Side-chain changes in a minibinder against a bacterial VRR-NUC domain-containing protein

Target sequence: MASQKHQFIVGLVIKKIRQAGYEITAVDGKYPGLLGDKLPTPPTVLRHRPDVVGINEAGQVCIGEAKTEEDAFSKRTIEQIDDFSMLELNGFLCELTIGVPADIKTAFVSLLRSYGFISRKNINVFYVPSEIISDKTTKF

Starting binder sequence: NKKKLMSKKQKAKLRKRLDKAQAIVLKRYAREEANGELTPEDGEPPTIAELKDMFEMRYEQLVQDYNENN

In silico complex, binder last:
Amino acid sequence: MASQKHQFIVGLVIKKIRQAGYEITAVDGKYPGLLGDKLPTPPTVLRHRPDVVGINEAGQVCIGEAKTEEDAFSKRTIEQIDDFSMLELNGFLCELTIGVPADIKTAFVSLLRSYGFISRKNINVFYVPSEIISDKTTKF
Amino acid sequence: NKKKLMSKKQKAKLRKRLDKAQAIVLKRYAREEANGELTPEDGEPPTIAELKDMFEMRYEQLVQDYNENN
């Protein structure tokens, strides 16, 4: 079960992917208000299960991932970025959209650079202002 | 089977806290944009409209999560 912070960032990833012209076809978890009917859970893609999968009218696939401070720098994250950004389906390289807390932006950019991911143009990262997801802001 | 819903008073308190955080974030992003500090090479910066939508979405999620877990 994903944390509340992770789930919120996945919701933002869904909106980003839809804004880019993709229809969501699979998602891990439930997002009432964003998505209508229950969608299937994404299958494992290479080594890992993505958070979100979408497809556009041309048949290009987009994969979405949410990261939190707890997992953004893990071996799993490195493997996910490598796998999902190198996947080719229906004659297209898949797009990869990643949502990340802004507090870790500098370190995350450094990680992308050190693994050569910064040169992969199909990787799209956006950063979530930490005030939106901070315990200080969201706790009663 | 009864669930305790977030009260009007609790919603108002949550709204105030998120509105305060939103004002801080909007002011910071406007300053960074004016100073040329938002570079697309590091990732796409959100627009003001996107930031407002994120805060509204967060409010809705927190209310829903409270209601489902209480």
């Amino acid at each position: 079960m994903a944390s509340q912070k992770h789930q919120f960032i996945v919701g933002l990833v869904i909106k980003k992917i839809r804004q880019a012209g993709y229809e969501i076809t699979a998602v891990d978890g439930k997002y009432p208000g964003l998505l209508g009917d229950k969608l299937p859970t994404p299958p494992t893609v290479l080594r890992h299960r993505p958070d979100v999968v979408g497809i556009n009218e041309a048949g290009q696939v987009c994969i979405g991932e949410a990261k939190t401070e707890e997992d953004a720098f893990s071996k799993r994250t490195i493997e996910q970025i490598d796998d999902f950004s190198m996947l080719e389906l229906n004659g297209f390289l898949c797009e990869l959209t990643i949502g990340v807390p802004a507090d870790i932006k500098t370190a995350f950019v450094s990680l992308l650079r050190s693994y050569g991911f910064i040169s992969r143009k199909n990787i799209n990262v956006f950063y979530v202002p930490s005030e939106i997801i901070s315990d200080k802001t969201t706790k009663f | 089977n009864k669930k305790k819903l977030m009260s009007k008073k609790q919603k108002a308190k949550l709204r105030k806290r998120l509105d305060k955080a939103q004002a801080i974030v909007l002011k910071r992003y406007a300053r960074e944009e004016a100073n040329g500090e938002l570079t697309p090479e590091d990732g796409e910066p959100p627009t003001i409209a996107e930031l407002k939508d994120m805060f509204e979405m967060r409010y809705e999620q927190l209310v829903q999560d409270y209601n489902e877990n209480n």

The structures and binding outcomes described here are predictions, with no experimental measurements behind them.

Candidate 1. A21Y/D53Q changes the binder's Ala21 in helix 1, which grazes target Glu131 and Thr137, and Asp53 in helix 2, which forms a salt bridge with target Lys15. The takeaway is that predicted binding holds steady, and the parent sequence stays. Tyr21 packs against both neighbors, while Gln53 touches Lys15 without pairing charges, so a gain may offset a loss.

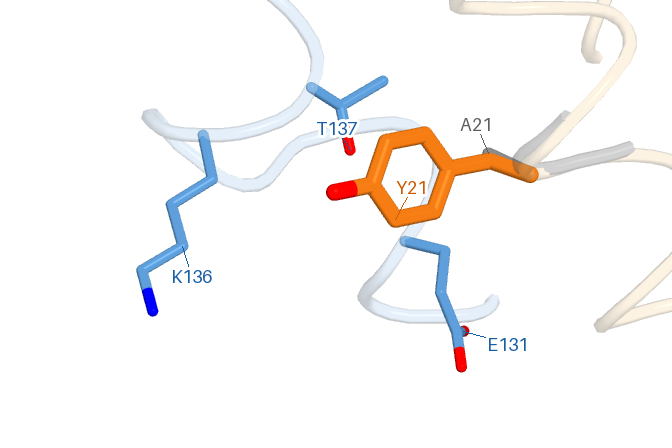
A21Y near target Glu131, Lys136 and Thr137, with the old side chain gray, the new one orange and target residues blue. Only one of the repeated predictions is pictured each time, with dashes for its possible hydrogen bonds; the text follows the consensus of the predictions, so the two can differ.

Candidate 2. Q10Y/D42N/L62I changes Gln10 in helix 1, Asp42 in the loop between the helices and Leu62 in helix 2, which rest on target Phe140, Lys105 and Thr138, respectively. For this variant, modelled affinity is about the same, and the parent stays. Tyr10 and Ile62 keep their partners, and Asn42 only brushes target Val109 and Tyr127, apparently adding little.

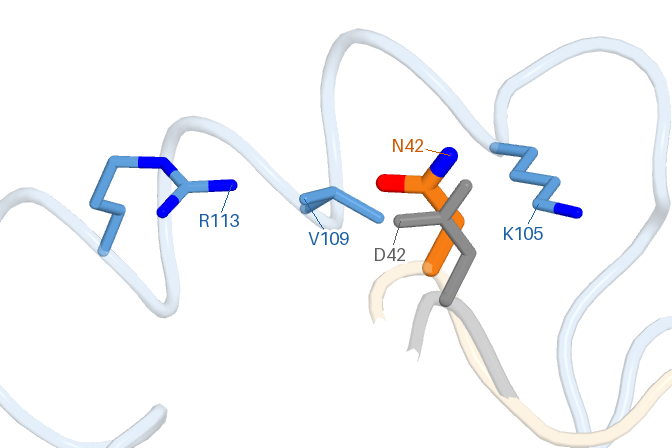
D42N near target Lys105, Val109 and Arg113.

Candidate 3. R28G/D53E/R58Y changes Arg28 in helix 1 and Asp53, which pair with target Glu131 and Lys15. It also replaces Arg58 in helix 2, which packs against target Phe8, Ile132, Ile133 and Thr138 and hydrogen-bonds to the Ile132 backbone. Much weaker binding is computed, and the changes are dropped. No reliable complex emerges; losing both arginines is a plausible but unproven cause.

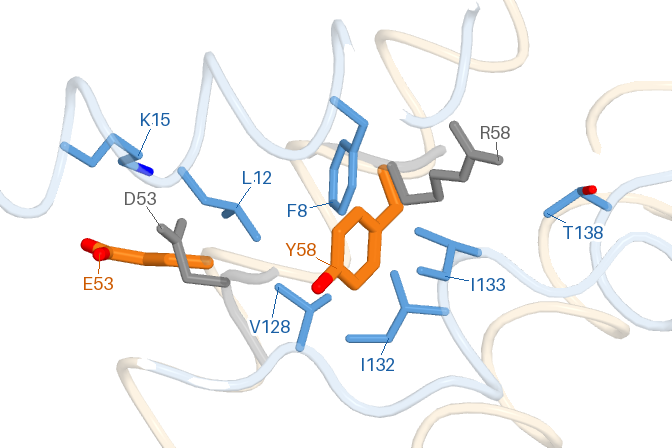
R58Y and D53E overlaid on the parent's pose, near target Phe8, Lys15 and Ile132.

Candidate 4. R28F/M57L replaces Arg28, the partner of target Glu131, and Met57 in helix 2, which lies on target Phe8, Gly11 and Leu12. The pair seems unfavorable to predicted binding and is discarded. Leu57 keeps those contacts and adds target Leu34, whereas Phe28 finds no lasting partner, making the lost salt bridge the likelier cause.

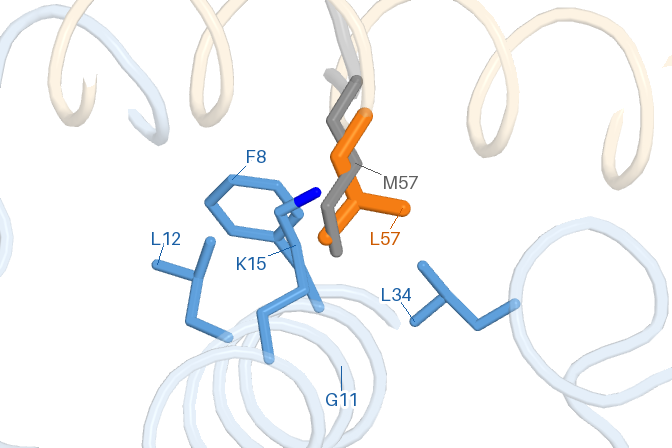
M57L near target Phe8, Gly11, Leu12 and Leu34.

Candidate 5. E44I/D65H changes loop residue Glu44, which pairs with target Lys16 and forms a backbone hydrogen bond with target Val125, and Asp65 in helix 2, which hydrogen-bonds to target Gln4. Here predicted binding improves, and this becomes the parent sequence. Ile44 only grazes target Val125 and Phe126, His65 rests on Gln4, and binder Asp42 gains a salt bridge with target Lys105. With several polar interactions lost, the contacts do not readily explain the gain.

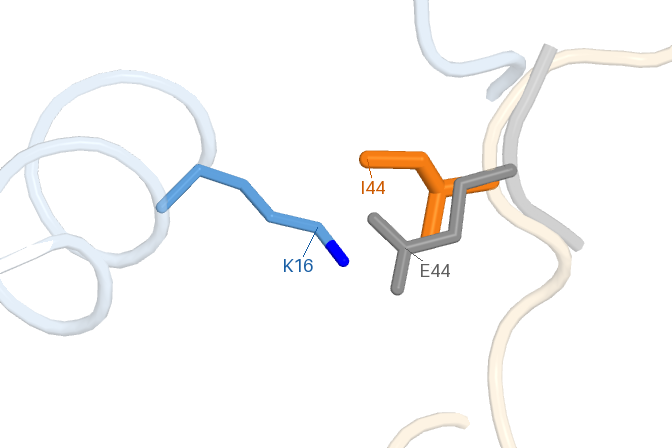
E44I near target Lys16.

Candidate 6. M57I/R58L changes Met57, which covers target Phe8, Gly11, Leu12 and Lys15, and Arg58, which packs nearby and hydrogen-bonds to target Gln4 and the Ile132 backbone. For this variant, predicted affinity declines sharply, and the parent stays. The binder has no dependable placement. Leucine cannot supply arginine's side-chain hydrogen bonds, though β-branched Ile57 may also suit the helix poorly.

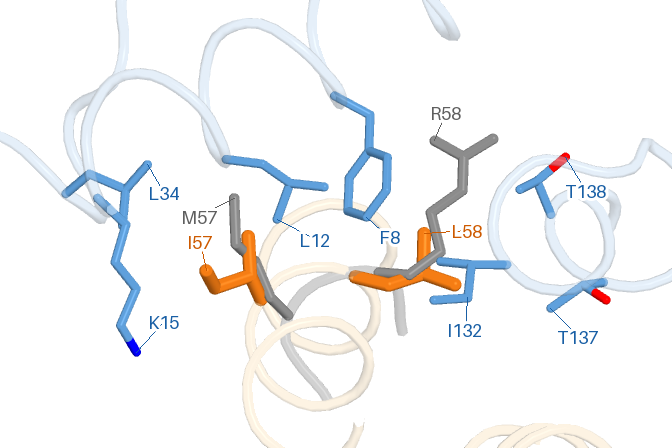
R58L and M57I near target Phe8, Leu12 and Ile132.

Candidate 7. I24V shortens Ile24 in helix 1, which makes only slight contact with target Glu131. Computed binding is essentially unaltered, so isoleucine stays. Valine touches Glu131 just as lightly, suggesting that the missing carbon contributes little.

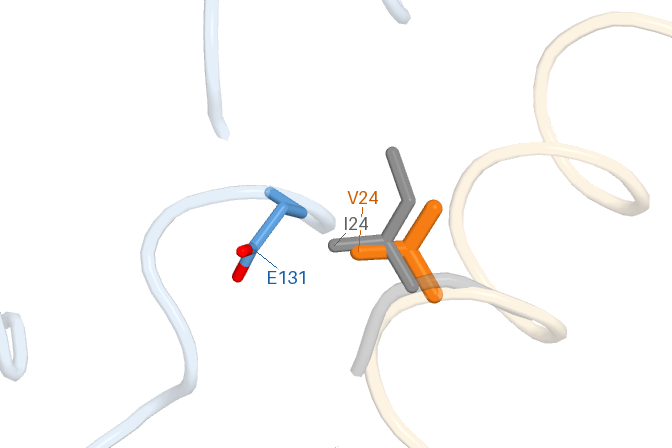
I24V near target Glu131.

Candidate 8. R28M replaces Arg28, salt-bridged to target Glu131, with a long, uncharged side chain. The change appears unfavorable to modelled binding and is dropped. Methionine merely brushes Glu131. Because this change stands alone, it suggests that length cannot substitute for the charge pair.

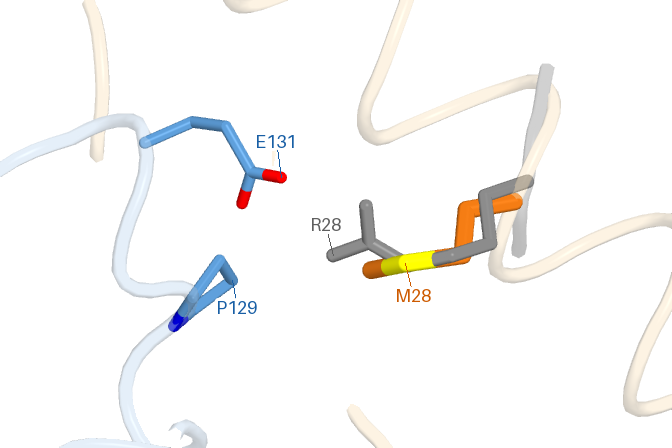
R28M near target Pro129 and Glu131.

Candidate 9. D42F replaces loop residue Asp42, now paired with target Lys105. The takeaway is that predicted binding improves, and Phe42 enters the parent sequence. Its ring packs against target Val109, Leu112, Ile118, Ile123 and Val125, between helix and strand. Its backbone hydrogen-bonds to target Tyr127, and binder Ile44 regains the backbone bond to Val125. Covering this hydrophobic patch probably outweighs the lost salt bridge.

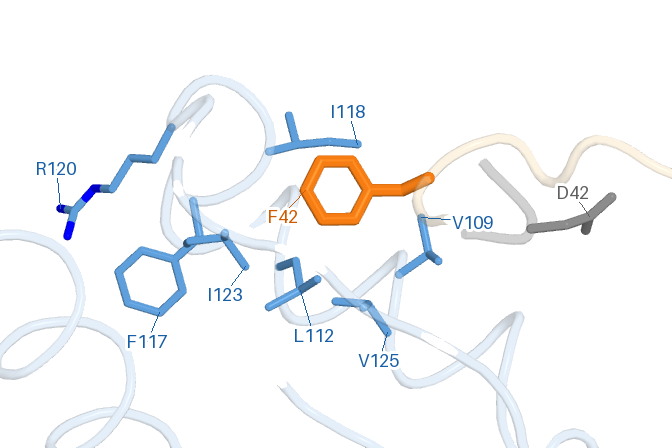
D42F near target Val109, Leu112, Ile118, Ile123 and Val125, with the old binder overlaid on the new pose.

Candidate 10. M57Y replaces Met57, which lies across target Phe8, Gly11, Leu12 and Lys15. For this variant, predicted affinity holds steady, and the parent is retained. Tyrosine keeps these contacts and reaches target Leu34. Side-chain-free Gly11 probably leaves room for the ring, though the extra contact brings no clear benefit.

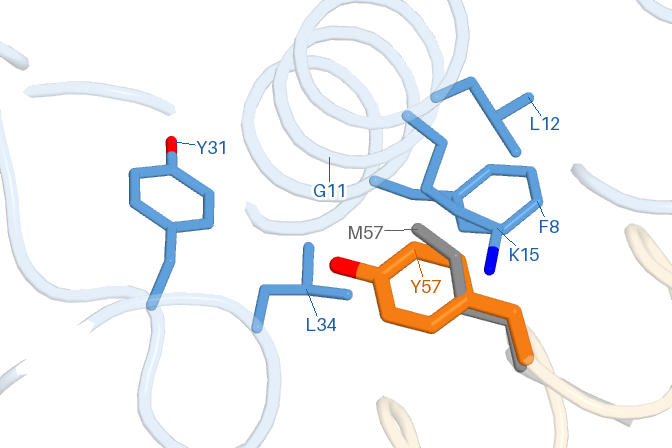
M57Y near target Phe8, Gly11, Leu12 and Leu34.

Candidate 11. R31K/M57Y combines that same replacement of Met57 with a change at Arg31 in helix 1, which has no persistent target contact. Computed binding is again similar, and neither change is kept. Tyr57 packs as before, and Lys31, also without a partner, probably matters little.

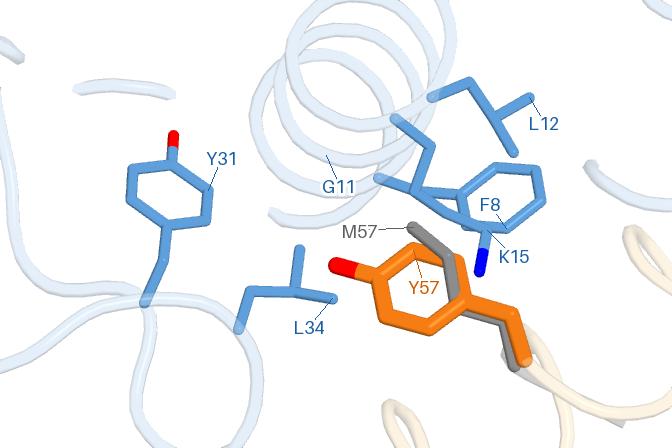
M57Y near target Phe8, Lys15, Tyr31 and Leu34.

Candidate 12. F42W/I44V enlarges Phe42, on the target's hydrophobic patch, and shortens Ile44, whose backbone bonds to target Val125. In the parent sequence, the pair seems detrimental to predicted binding and is not adopted. Trp42 lacks the contact with target Ile123, and the backbone bonds to target Tyr127 and Val125 both disappear. The larger ring may displace the loop, although Val44 could contribute.

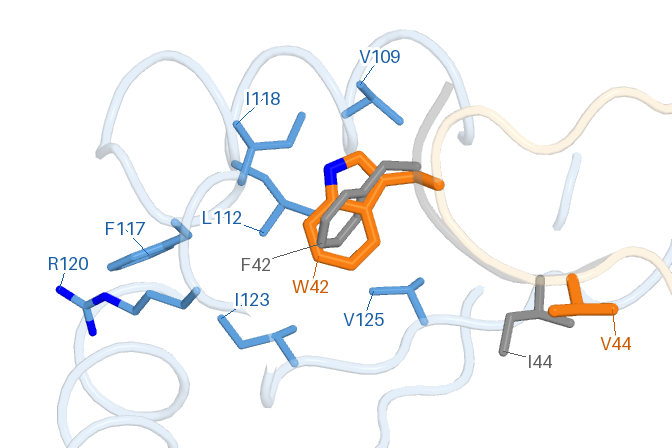
F42W and I44V near target Val109, Ile123 and Val125.

Candidate 13. R28K/P40Y/E41R changes Arg28, paired with target Glu131, and two loop residues: Pro40, on target Tyr127, and Glu41, which touches target Val109 and pairs with target Arg113. Overall, predicted binding deteriorates, and the parent stays. Tyr40 adds contact with target Lys105, but Lys28 does not hold Glu131, and Arg41 brings positive charge close to Arg113. Lost salt bridges and repulsion are the likely costs.

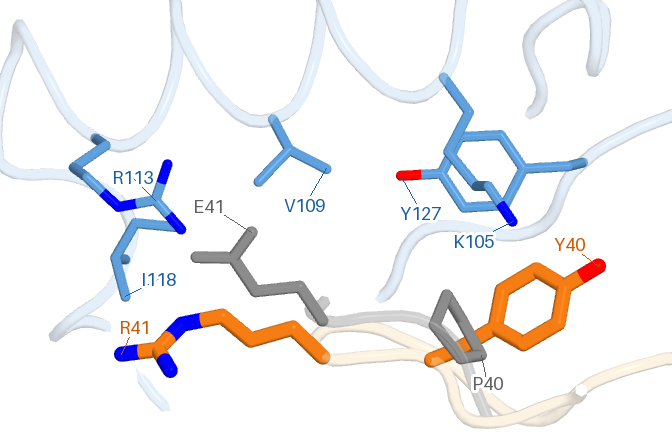
E41R and P40Y near target Lys105, Arg113 and Tyr127.

Candidate 14. P46H replaces loop residue Pro46, which grazes target Tyr127. For this variant, modelled affinity is little changed, so proline stays. His46 packs against target Phe126 and hydrogen-bonds to the Tyr127 backbone; losing proline's rigidity may offset these additions.

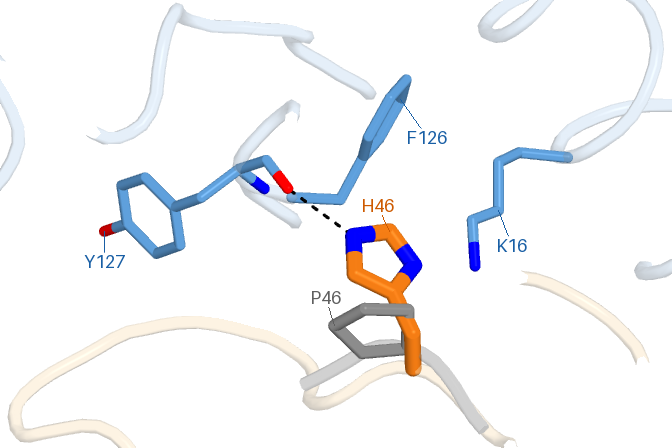
P46H near target Lys16, Phe126 and Tyr127.

Candidate 15. F42V/Q61I/H65Q changes Phe42 on the hydrophobic patch and two helix 2 residues. Gln61 packs against target Phe8 and bonds to the target Gln4 backbone, while His65 grazes Gln4. Weaker binding is computed, and the changes are dropped. Gln65 gains a hydrogen bond to target Gln7, but Ile61 loses the bond to Gln4, and Val42 misses target Leu112, Ile118 and Ile123. Either loss could be responsible.

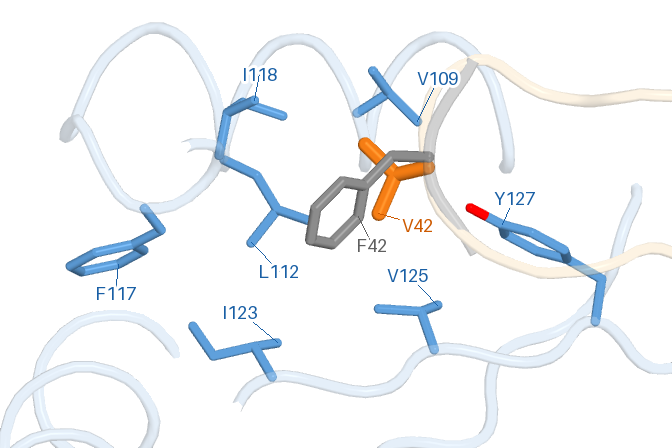
F42V near target Val109, Leu112, Ile118 and Val125.

Candidate 16. P46H/M57Y/Y59F changes Pro46, beside target Tyr127, Met57, over target Phe8 to Lys15, and Tyr59 in helix 2, which has no stable target contact. The combination appears favorable to predicted binding and becomes the parent sequence. His46 and Tyr57 repeat their earlier contacts, while Phe59 has no steady partner. Neither P46H nor M57Y helped alone, so small gains may add up, or Phe59 may act indirectly.

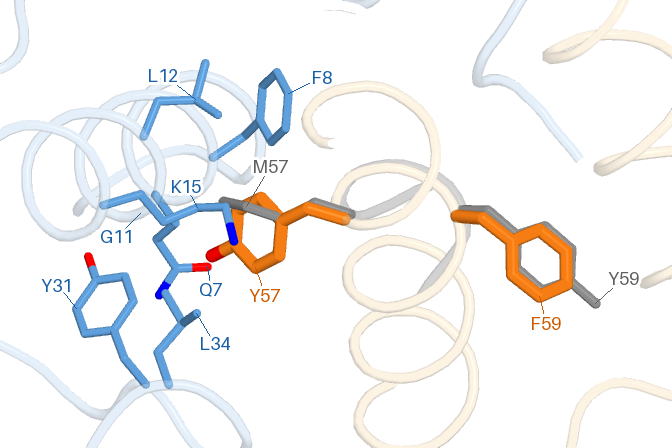
M57Y and Y59F, with target Phe8, Gly11, Leu12 and Leu34.

Candidate 17. F55S replaces Phe55 in helix 2, which packs against target Ile132. The takeaway is that predicted binding deteriorates greatly, so phenylalanine stays. No trustworthy bound arrangement is found. Small, polar serine probably cannot cover Ile132, and the ring may also support the binder's own fold.

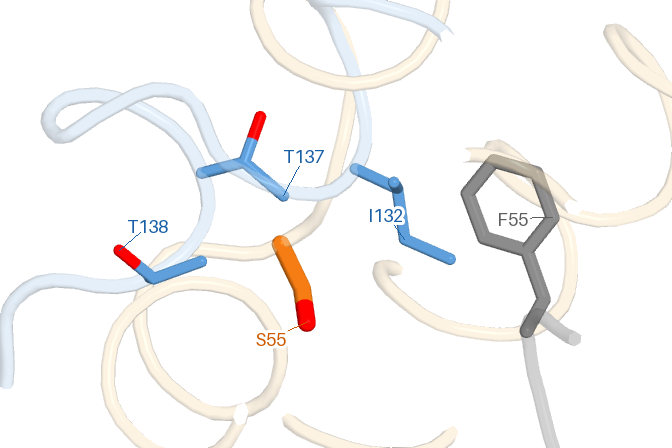
F55S overlaid on the parent's pose, near target Ile132, Thr137 and Thr138.

Candidate 18. E41W replaces loop residue Glu41, salt-bridged to target Arg113. For this variant, predicted affinity declines, and glutamate stays. Trp41 packs against target Val109, but binder Phe42 loses Val109 and binder Pro40 loses target Tyr127. The ring seems to disturb neighboring contacts as well as removing the charge pair.

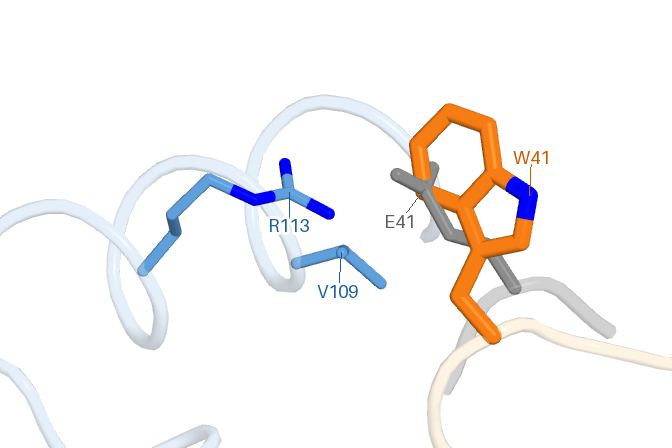
E41W near target Val109 and Arg113.

The best design is candidate 16, carrying D42F/E44I/P46H/M57Y/Y59F/D65H. It has a confidently modelled interface and is predicted to bind far better than the starting binder.

Final binder sequence: NKKKLMSKKQKAKLRKRLDKAQAIVLKRYAREEANGELTPEFGIPHTIAELKDMFEYRFEQLVQHYNENN

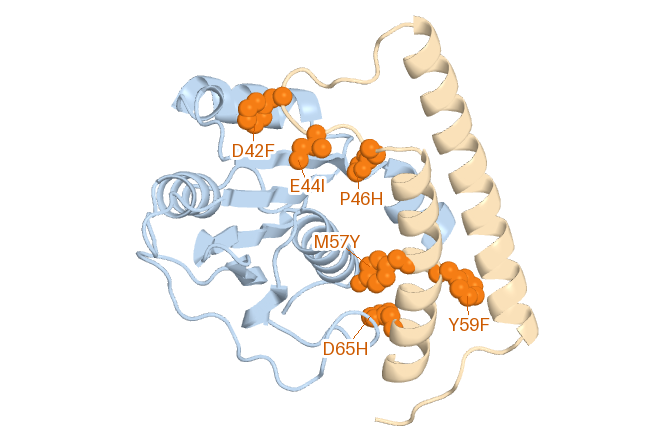
The final complex, with the target pale blue, the binder pale orange and side chains that differ from the start as orange spheres.

The predictions favor phenylalanine at binder position 42, covering the target's Val109, Leu112, Ile118, Ile123 and Val125, with the loop backbone bonded to target Val125 and Tyr127. They also favor Phe55 against target Ile132, Arg28 opposite target Glu131 and Glu41 opposite target Arg113. Arg58, bonded to the Ile132 backbone, appears worth keeping, although it is never changed alone. Position 57 accepts methionine or tyrosine over target Phe8, Gly11 and Leu12, while the benefits of Ile44/His65 and His46/Tyr57/Phe59 appear only as groups.

The models argue against a small polar residue at binder position 55, removing the charge at 28 or 41 and, from combined changes only, tryptophan or valine at 42, lysine at 28 and arginine at 41.